# Side-chain swaps in a nanobody designed against a Bacteroidota sugar transferase

The starting design was a 121-residue nanobody (VHH), modelled against a patch of strand, loop and helix on a nucleotide-diphospho-sugar transferase from Bacteroidota. All structures and binding outcomes here came from prediction, not measurement.

Target sequence, possibly a single domain: MVETTTINNTTTASAETIVMMVSIGNRVHLSNFTYPRLAAWAASHGYSCMLVKKKIITDDRAPHFNKLIAHRLAPGFKRYIIIDDDLMLKAGSPPLPDFDESKVGLCEDPVQSNTPAPHVKWTANTGFIAAYHHSLHLLEQAYQNGEYPYNCWDDSGKGIWGPHDQAALNNILFQKNLVHQLDSRWNYQLVVDYYTNRGKGWYKWTQSRFYRLGFYISLFLPFSKNKKLLKQSYGLHMTMGLYPKFFSLIFK

Starting nanobody: EVQLVESGGGLVQAGGSLRLSCAASGFTGPILLTDWYRQAPGKQRVVVASIFSYGSITYSNSVKGRFTISRDNAKNTVYLQMNSLKPEDTAVYYCAAVSVTRLTGETEEYWGQGTQVTVSS

Modelled complex:
């Protein structure tokens, strides 16, 4: 028996899947909206679920690295799903498909205006990490390696690639060819895609409230691609200052 | 009622040793992680050692090789053996534990009251 909030006994070997949301610091303004949905999704598929609120790292590295070692809190699972606290998942989303257990599953980051490093063929976003017991050593290796200096900035000086854990994990996974590309619906950065790839101006998002308003209005227009893509997504990664209370009402 | 009770602090000469204890009681869910923190006067509280429920251990660089964290499951107690003490180790030492609520999966952090360690030259 596997429950979302309980670790199963060892009758059938290890428990199957645990989902871990990492929300370190005073971030209840996010996790209050995102964790209940994650827990409901987990329950509907017999996954265990944990909200990690405590820093685990013992040095002064960037706190993003806690995601790479969060699995240490929950030994004995076959599969680990590690999620940022600003990723809002639909409770009715399907189960996560299985994949090659030697690999780590990540979604593609929609920003593709530059190459962060020569061997990183498509930058994987670490807002949703799927790993197996057999691939956890890749997370640990990325943690032990620490910061990897890849290009996190576009030509305008805007930070468009995640440093820290994302850079470290992209480096090792692409170097070893052990990244599995998950369906982007699991970790969809709709605003980044909208303004960077479709509107060619994410910097306008940061500089113009009218562009931000235009995005929100588009969610209500019957022919809007944004409305369609939001409806099709399983997980909305709320980067770029999206309002979690608003999306908790419309992203069901 | 969840309690963490530290003991074993005191005054010691530089080069000496102390053993701190953190006795846990009243937890209804499993303890996943126990940490020792310290806070020197006027400084932020920092972690010095951690022990996970499955036995993995980490240390901060400032105490590695001098401090040893251990656990006695029968007594539900975590220890910090502090050797080769230096005046800069003078601080209030806190025990902290992270447990999980089985029904919700939420982790909770609990703290002891702290125990003073003073290392004289």
């Amino acid at each position: 028996m596997v429950e979302t909030t309980t670790i199963n006994n060892t009758t059938t070997a290890s428990a199957e899947t645990i989902v871990m949301m990492v929300s370190i610091g005073n971030r209840v303004h996010l996790s209050n909206f995102t964790y209940p949905r994650l827990a409901a999704w987990a329950a509907s598929h017999g996954y265990s679920c944990m909200l990690v609120k405590k820093k685990i790292i013992t040095d002064d590295r960037a706190p993003h690295f806690n995601k790479l070692i969060a699995h240490r809190l929950a030994p004995g699972f076959k599969r680990y799903i590690i999620i940022d606290d600003d990723l809002m998942l639909k409770a009715g989303s399907p189960p996560l498909p299985d994949f090659d257990e030697s690999k780590v599953g990540l979604c593609e980051d929609p920003v593709q205006s530059n190459t962060p490093a020569p061997h990183v063929k498509w930058t994987a976003n670490t807002g949703f990490i799927a790993a197996y017991h057999h691939s956890l050593h890749l997370l640990e290796q990325a943690y032990q390696n620490g910061e990897y200096p890849y290009n996190c900035w576009d030509d305008s000086g805007k930070g468009i690639w995640g440093p820290h854990d994302q850079a470290a994990l992209n480096n090792i996974l692409f170097q070893k060819n052990l990244v599995h590309q998950l369906d982007s619906r699991w970790n969809y950065q709709l605003v980044v895609d909208y303004y960077t790839n479709r509107g060619k101006g994410w910097y306008k998002w940061t500089q113009s409230r009218f562009y931000r308003l235009g995005f929100y209005i588009s969610l209500f227009l019957p022919f809007s691609k944004n409305k369609k893509l939001l409806k099709q997504s399983y997980g909305l990664h709320m980067t770029m200052g999206l309002y979690p209370k608003f999306f908790s009402l419309i992203f069901k | 009622e969840v309690q963490l009770v530290e003991s074993g602090g005191g005054l010691v000469q530089a080069g000496g040793s102390l053993r701190l204890s953190c006795a846990a009681s009243g937890f209804t869910g499993p303890i996943l992680l126990t940490d020792w923190y310290r806070q020197a006067p006027g400084k932020q509280r920092v972690v010095v050692a951690s022990i996970f429920s499955y036995g993995s251990i980490t240390y901060s660089n400032s105490v590695k090789g001098r401090f040893t964290i251990s656990r006695d499951n029968a007594k539900n107690t975590v220890y910090l053996q502090m050797n080769s003490l230096k005046p800069e180790d003078t601080a209030v030492y806190y025990c902290a534990a992270v447990s999980v609520t089985r029904l919700t999966g939420e982790t909770e952090e609990y703290w002891g009251q702290g125990t003073q360690v003073t290392v004289s030259s």

Numbering is sequential along each chain and follows no antibody scheme. The binder's CDR3 lay along a target strand, where Gly105 and Thr107 paired with the backbone of target Leu51, while Glu108 and Glu109 formed salt bridges with target Lys53 and Lys54, respectively. In CDR1, Leu32 rested on target Met50 and Leu73. In CDR2, Phe52 met target Ile56, Arg72 and Leu73. Each trial was built on, and compared with, the best design so far, called the baseline.

## Trial 1: leucine 32 to tyrosine, threonine 101 to arginine

When leucine 32 to tyrosine and threonine 101 to arginine were tried, predicted binding dropped sharply. The variant could not be placed reliably. Binder Thr101 had made no steady contact, so tyrosine may have fitted poorly against target Met50 and Leu73, although neither swap was isolated.

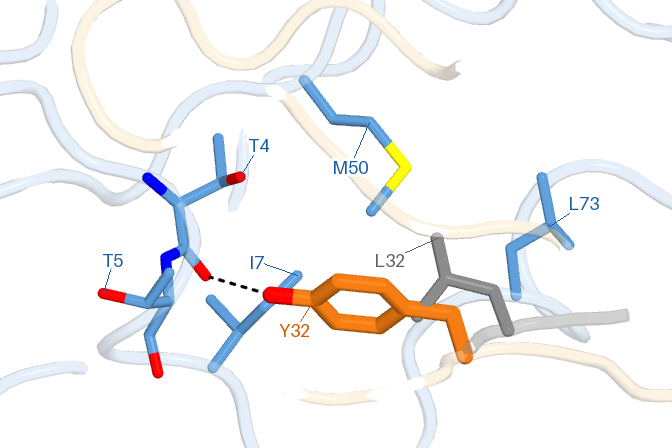
Leucine 32 to tyrosine, with the old side chain gray, the new one orange, and target residues including Met50 and Leu73 blue. These views use one predicted model apiece and draw its polar contacts as dashes; the text counts only contacts that most of the models share.

## Trial 2: tyrosine 54 to phenylalanine, glutamate 108 to leucine

Tyrosine 54 to phenylalanine with glutamate 108 to leucine made for an essentially unchanged binder in the prediction, and neither was kept. Binder Phe54 still touched target Pro75 but left Arg72, and Leu108 gave up the salt bridge to target Lys53. Both lost contacts appeared dispensable here.

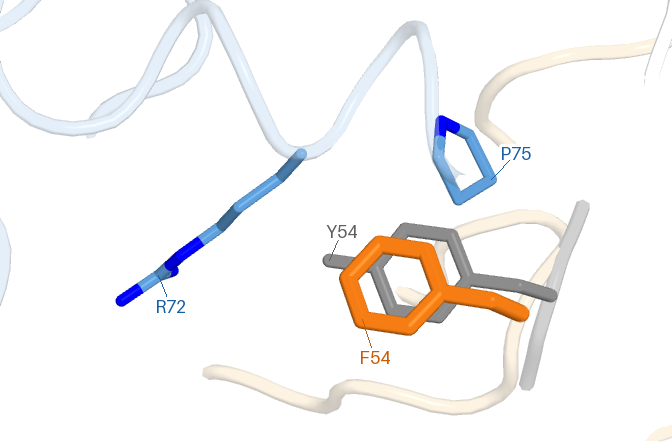
Tyrosine 54 to phenylalanine, beside target Arg72 and Pro75.

## Trial 3: arginine 102 to threonine, threonine 107 to aspartate

The variant carrying arginine 102 to threonine and threonine 107 to aspartate had far lower predicted affinity. No dependable pose emerged. Binder Arg102 had only grazed the target, whereas Thr107 had lain against target Met50 and hydrogen-bonded to the backbone of Leu51 and Lys53. Aspartate, charged and lacking threonine's methyl and hydroxyl, probably suited that site badly.

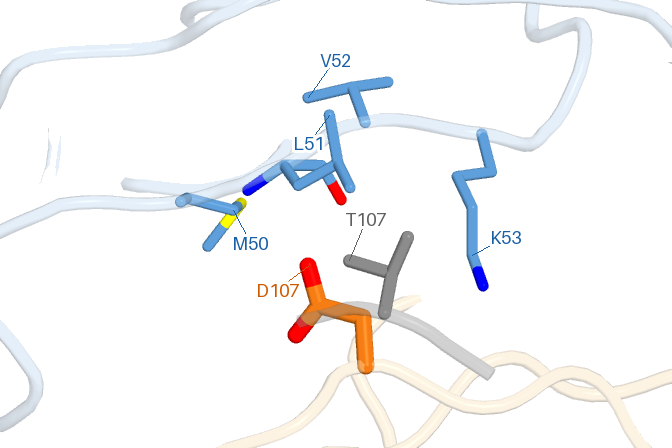
Threonine 107 to aspartate, laid onto the earlier pose beside target Met50 through Lys53.

## Trial 4: serine 53 to isoleucine, threonine 58 to leucine, leucine 103 to glycine

With serine 53 to isoleucine, threonine 58 to leucine and leucine 103 to glycine, the modelled hold tightened, and all three entered the baseline. Binder Ile53 reached target Pro75, Leu58 settled against target Thr58, and Gly103 made no steady contact. Binder Ser56 and Tyr59 also engaged target Arg72 and Thr58, respectively. Closer CDR2 packing plausibly explained the gain.

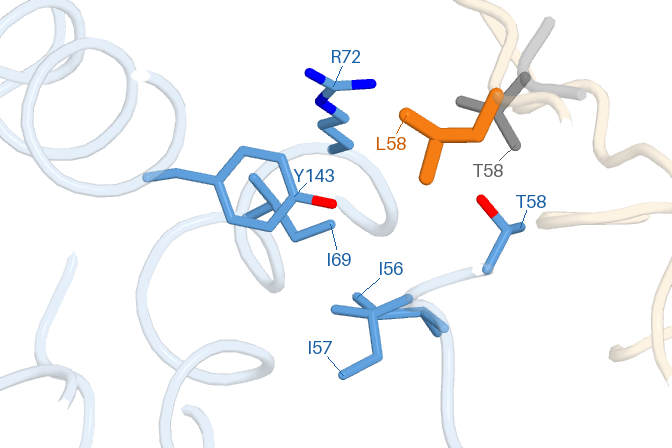
Binder threonine 58 to leucine, near target Ile56, Thr58 and Arg72.

## Trial 5: arginine 102 to leucine, glutamate 106 to arginine

Arginine 102 to leucine with glutamate 106 to arginine amounted to a large predicted setback. The complex had no trustworthy arrangement. Binder Arg102 had lacked a steady partner, but Glu106 had touched target Leu51 and formed a salt bridge with Lys53, so charge reversal may have turned attraction into repulsion.

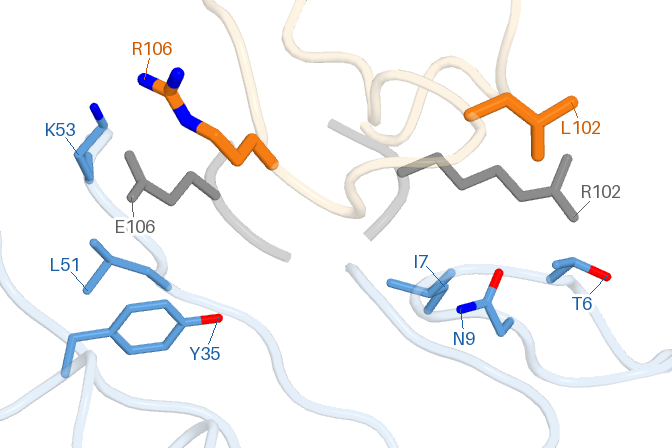
Glutamate 106 to arginine and arginine 102 to leucine, laid onto the earlier pose near target Ile7, Leu51 and Lys53.

## Trial 6: threonine 104 to isoleucine, glycine 105 to leucine

Threonine 104 to isoleucine and glycine 105 to leucine were tried, and computed binding fell steeply. Binder Ile104 leaned on target Tyr35 in place of a backbone hydrogen bond, while Leu105 kept the pairing with target Leu51 and added contact with Cys49. These modest changes did not readily explain so large a loss.

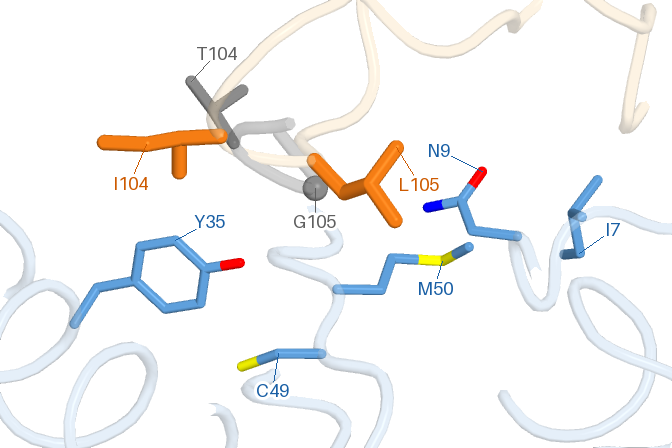
Glycine 105 to leucine and threonine 104 to isoleucine, near target Tyr35, Cys49 and Met50.

## Trial 7: leucine 33 to arginine, isoleucine 53 to tyrosine

Leucine 33 to arginine with isoleucine 53 to tyrosine made for a far worse predicted binder. The old side chains had covered target Ile56, Leu73 and Pro75. In a different pose, binder Arg33 bonded to the backbone of target Gln144, and Tyr53 met target Glu147 and Pro149. The original nonpolar patch seemingly could not accommodate the added charge or bulk.

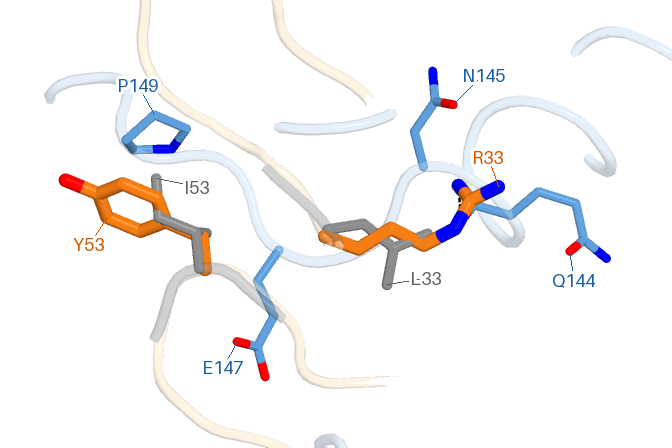
Isoleucine 53 to tyrosine and leucine 33 to arginine, with the old binder laid onto the new pose near target Gln144, Glu147 and Pro149.

## Trial 8: tyrosine 54 to serine, isoleucine 57 to threonine

The variant with tyrosine 54 to serine and isoleucine 57 to threonine had higher predicted affinity and became the baseline. Binder Ser54 stayed on target Pro75 and hydrogen-bonded to the backbone of Arg72. The backbone of binder Thr57 also bonded to that arginine, and Ile53 gained target Leu73. Smaller polar residues may have let CDR2 approach the helix more closely.

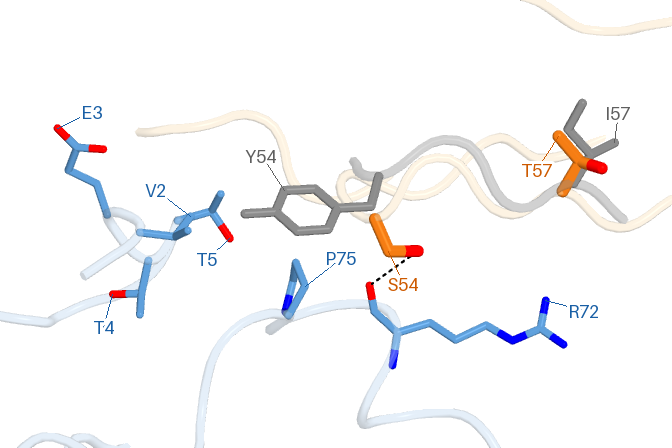
Tyrosine 54 to serine and isoleucine 57 to threonine, near target Arg72 and Pro75.

## Trial 9: glycine 105 to tyrosine, threonine 107 to tyrosine

With glycine 105 to tyrosine and threonine 107 to tyrosine, the predicted hold loosened. Binder Tyr105 lay against target Ile7 and Met50, and Tyr107 against target Val52 through Lys54, but hydrogen bonds to target Tyr35, Leu51 and Lys53 disappeared. Aromatic packing apparently could not replace the strand pairing.

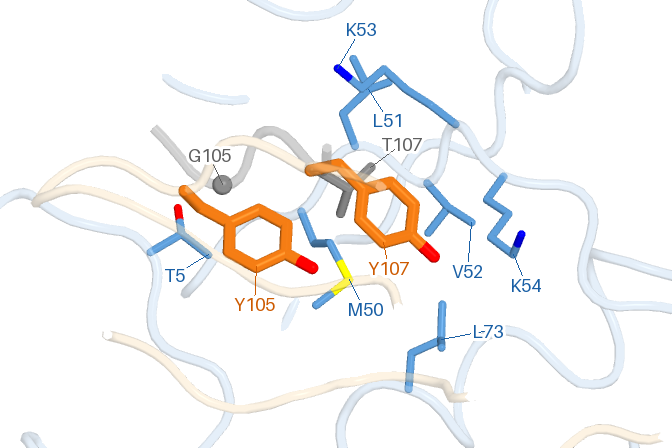
Glycine 105 to tyrosine and threonine 107 to tyrosine, along target Met50 through Lys54.

## Trial 10: phenylalanine 52 to histidine, threonine 57 to isoleucine

Phenylalanine 52 to histidine with threonine 57 to isoleucine was a computed setback. Binder His52 only brushed target Ile56, Arg72 and Leu73, and Ile57 lost the backbone bond to target Arg72. The smaller, more polar ring probably filled its site less well, though either swap could have contributed.

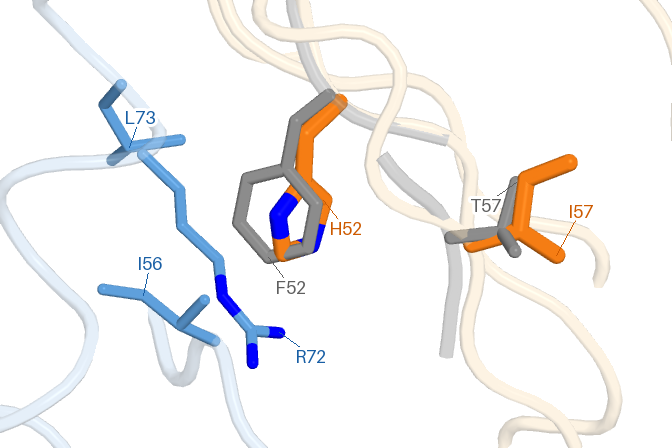
Phenylalanine 52 to histidine and threonine 57 to isoleucine, beside target Ile56, Arg72 and Leu73.

## Trial 11: aspartate 35 to tryptophan, glutamate 109 to tryptophan

When aspartate 35 to tryptophan and glutamate 109 to tryptophan were tried, modelled binding dropped heavily. Both binder acids had formed salt bridges with target Lys54. Binder Trp109 still touched that lysine, but Trp35 merely skimmed target Lys55 and the pose shifted. Lost charge pairing and added bulk were both plausible causes.

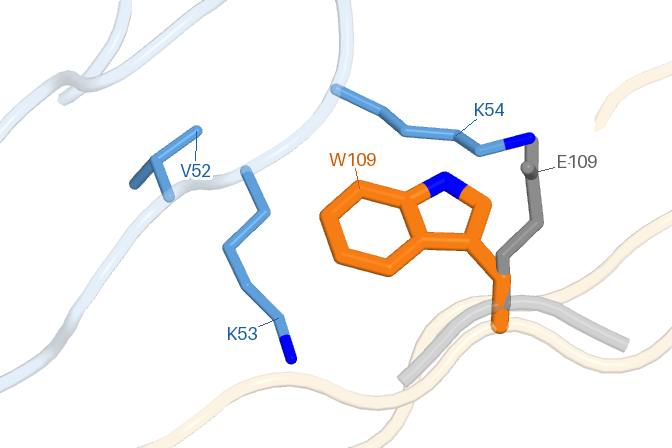
Glutamate 109 to tryptophan, beside target Val52, Lys53 and Lys54.

## Trial 12: leucine 58 to isoleucine, glycine 103 to serine, threonine 104 to isoleucine

Together, leucine 58 to isoleucine, glycine 103 to serine and threonine 104 to isoleucine made for a worse predicted binder. Binder Ile58 and Ile104 still engaged target Thr58 and Tyr35, respectively, and Ser103 hardly reached the target. Binder Tyr59 lost its backbone bond to target Thr58, but the contacts offered no clear explanation.

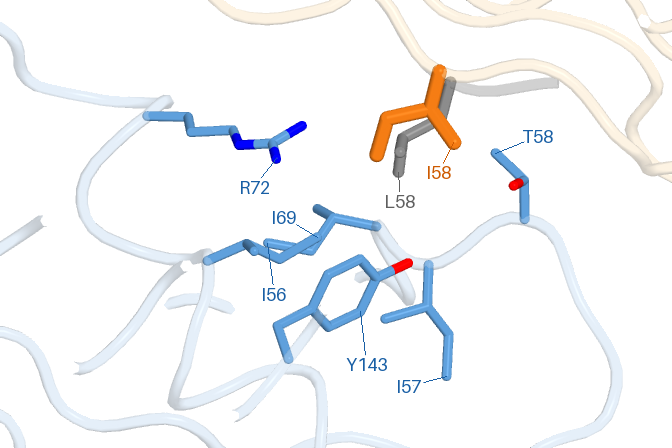
Leucine 58 to isoleucine, near target Thr58, Ile69 and Arg72.

## Trial 13: serine 50 to glutamine, threonine 104 to alanine, glutamate 109 to lysine

Predicted affinity was far lower for the variant combining serine 50 to glutamine, threonine 104 to alanine and glutamate 109 to lysine. Binder Gln50 gained a bond to the backbone of target Ile56, but Ala104 lost the bond to target Tyr35, and Lys109 set a like charge against target Lys54. The pose shifted, and binder Leu33, Leu58 and Tyr59 lost contacts. Repulsion may have been one of several causes.

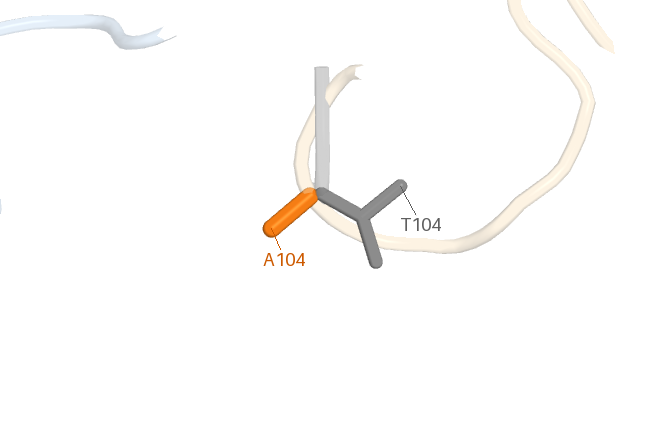
Threonine 104 to alanine, with no target residue close enough to be drawn.

## Trial 14: phenylalanine 52 to tyrosine, leucine 58 to aspartate

With phenylalanine 52 to tyrosine and leucine 58 to aspartate, the computed hold tightened, and both were carried forward. Binder Tyr52 sat against target Ile56, Ile69 and Arg72 and hydrogen-bonded to the Ile56 backbone. Binder Asp58 stayed on target Thr58 and formed a salt bridge with Arg72, while binder Ser50 gained a bond to target Thr58. The pair seemed to add polar partners while preserving most of the packing.

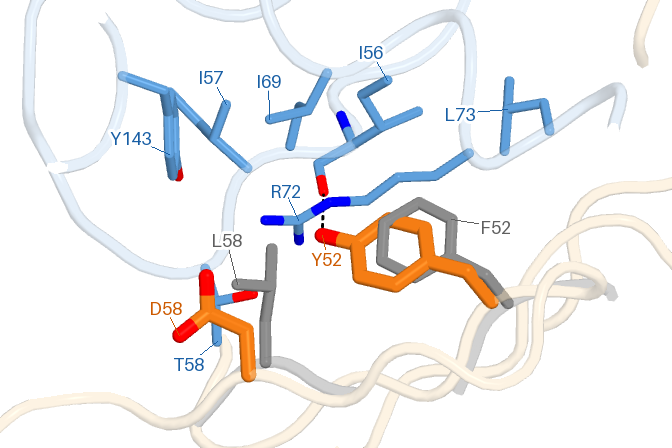
Phenylalanine 52 to tyrosine and leucine 58 to aspartate, among target Ile56, Thr58, Ile69 and Arg72.

## Trial 15: serine 54 to tyrosine, threonine 107 to tyrosine

Serine 54 to tyrosine with threonine 107 to tyrosine was a severe predicted setback. The binder's placement became uncertain. Its Ser54 and Thr107 had both hydrogen-bonded to the target backbone, at Arg72 and at Leu51 and Lys53, respectively, so large rings may have disturbed both close approaches at once.

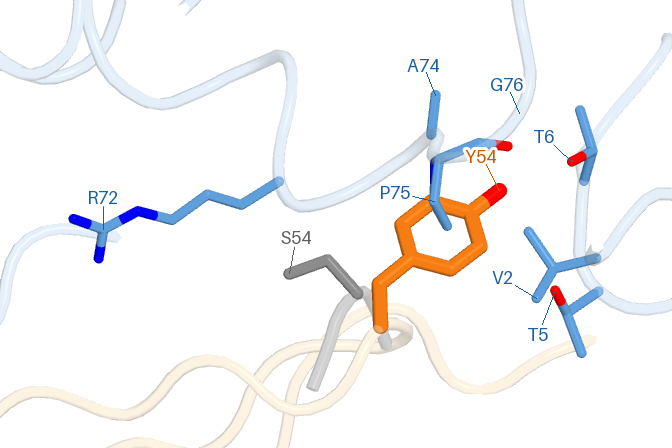
Serine 54 to tyrosine, laid onto the earlier pose near target Arg72, Ala74 and Pro75.

## Trial 16: leucine 33 to arginine, tyrosine 52 to phenylalanine, serine 54 to asparagine

Leucine 33 to arginine, tyrosine 52 to phenylalanine and serine 54 to asparagine were tried, and predicted binding fell sharply. Binder Arg33 traded packing on target Ile56 for a bond to the Lys55 backbone. Binder Phe52 and Asn54 kept packing but lost side-chain hydrogen bonds, and Ser50 left target Thr58. As in trial 7, arginine at a nonpolar site was a suspect, though not isolated.

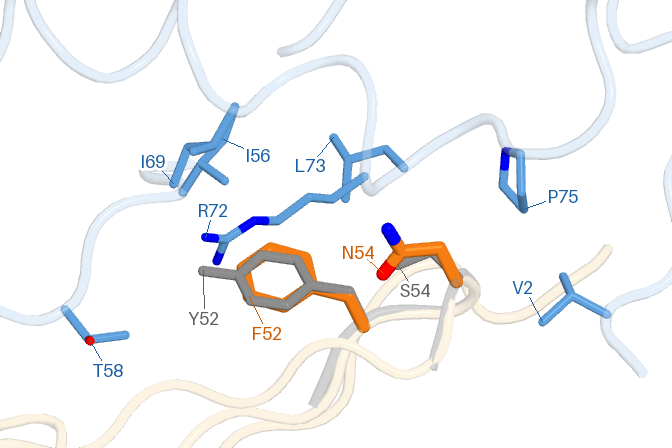
Tyrosine 52 to phenylalanine and serine 54 to asparagine, near target Ile56, Arg72 and Pro75.

## Trial 17: tyrosine 52 to phenylalanine, glycine 105 to histidine

Tyrosine 52 to phenylalanine with glycine 105 to histidine made for a similar predicted binder, and the baseline stood. Binder Phe52 and Ser50 lost the bonds to target Ile56 and Thr58. Binder His105 kept the pairing with target Leu51 and added a backbone bond to Tyr35, while Thr107 reached the backbone of target Lys54. Either both swaps were mild or their effects cancelled.

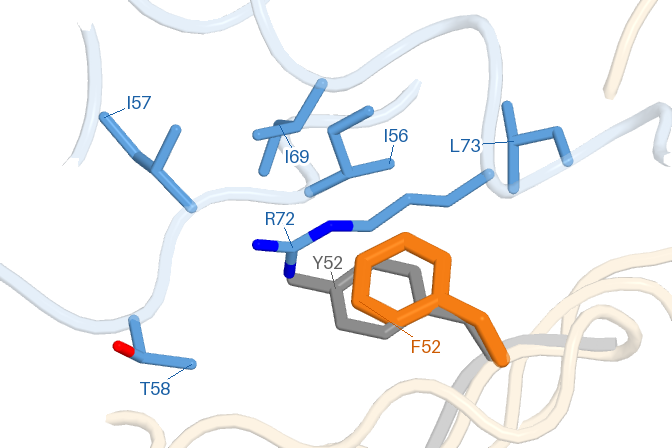
Tyrosine 52 to phenylalanine, among target Ile56, Ile69, Arg72 and Leu73.

## The final design and what the target favored

The best design came from trial 14 and was predicted to bind far better than the start. It differed by Tyr52, Ile53, Ser54, Thr57, Asp58 and Gly103.

Final nanobody: EVQLVESGGGLVQAGGSLRLSCAASGFTGPILLTDWYRQAPGKQRVVVASIYISGSTDYSNSVKGRFTISRDNAKNTVYLQMNSLKPEDTAVYYCAAVSVTRGTGETEEYWGQGTQVTVSS

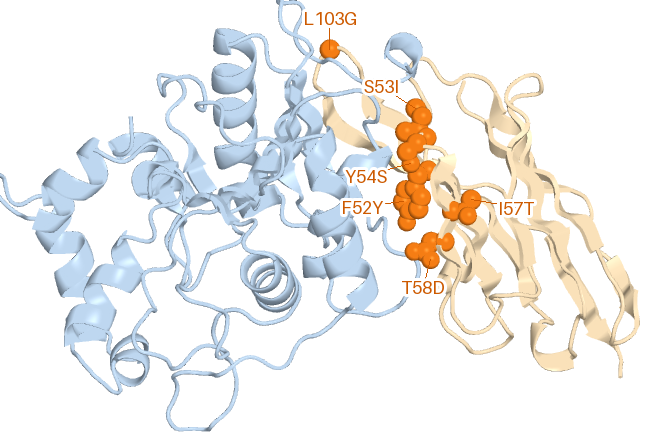
The whole final complex, with the target pale blue, the binder pale orange and side chains that differ from the start as orange spheres.

Because swaps always came in groups, preferences at single positions remained inferences. Around target Ile56, Arg72, Leu73 and Pro75, the predictions favored a closely fitted CDR2: tyrosine or phenylalanine at binder position 52, an aliphatic side chain at 53, small hydroxyl-bearing residues at 50, 54 and 57, and aspartate at 58 to meet the arginine. In CDR1, they favored leucines at 32 and 33 against target Met50, Leu73 and Ile56.

Along the target strand, they favored a CDR3 that kept its backbone pairing with target Leu51, with threonines at binder positions 104 and 107. Glycine served at 105, and histidine was tolerated in one combination. Acids at binder positions 35, 106 and 109 appeared to suit target Lys53 and Lys54, although the final model showed no salt bridge to Lys54. The acid at 108 seemed optional.

The predictions disfavored variants with positive charge at binder positions 33, 106 or 109, tyrosine at 32, histidine at 52, isoleucine at 104, tryptophans at 35 and 109, or aspartate or tyrosine at 107.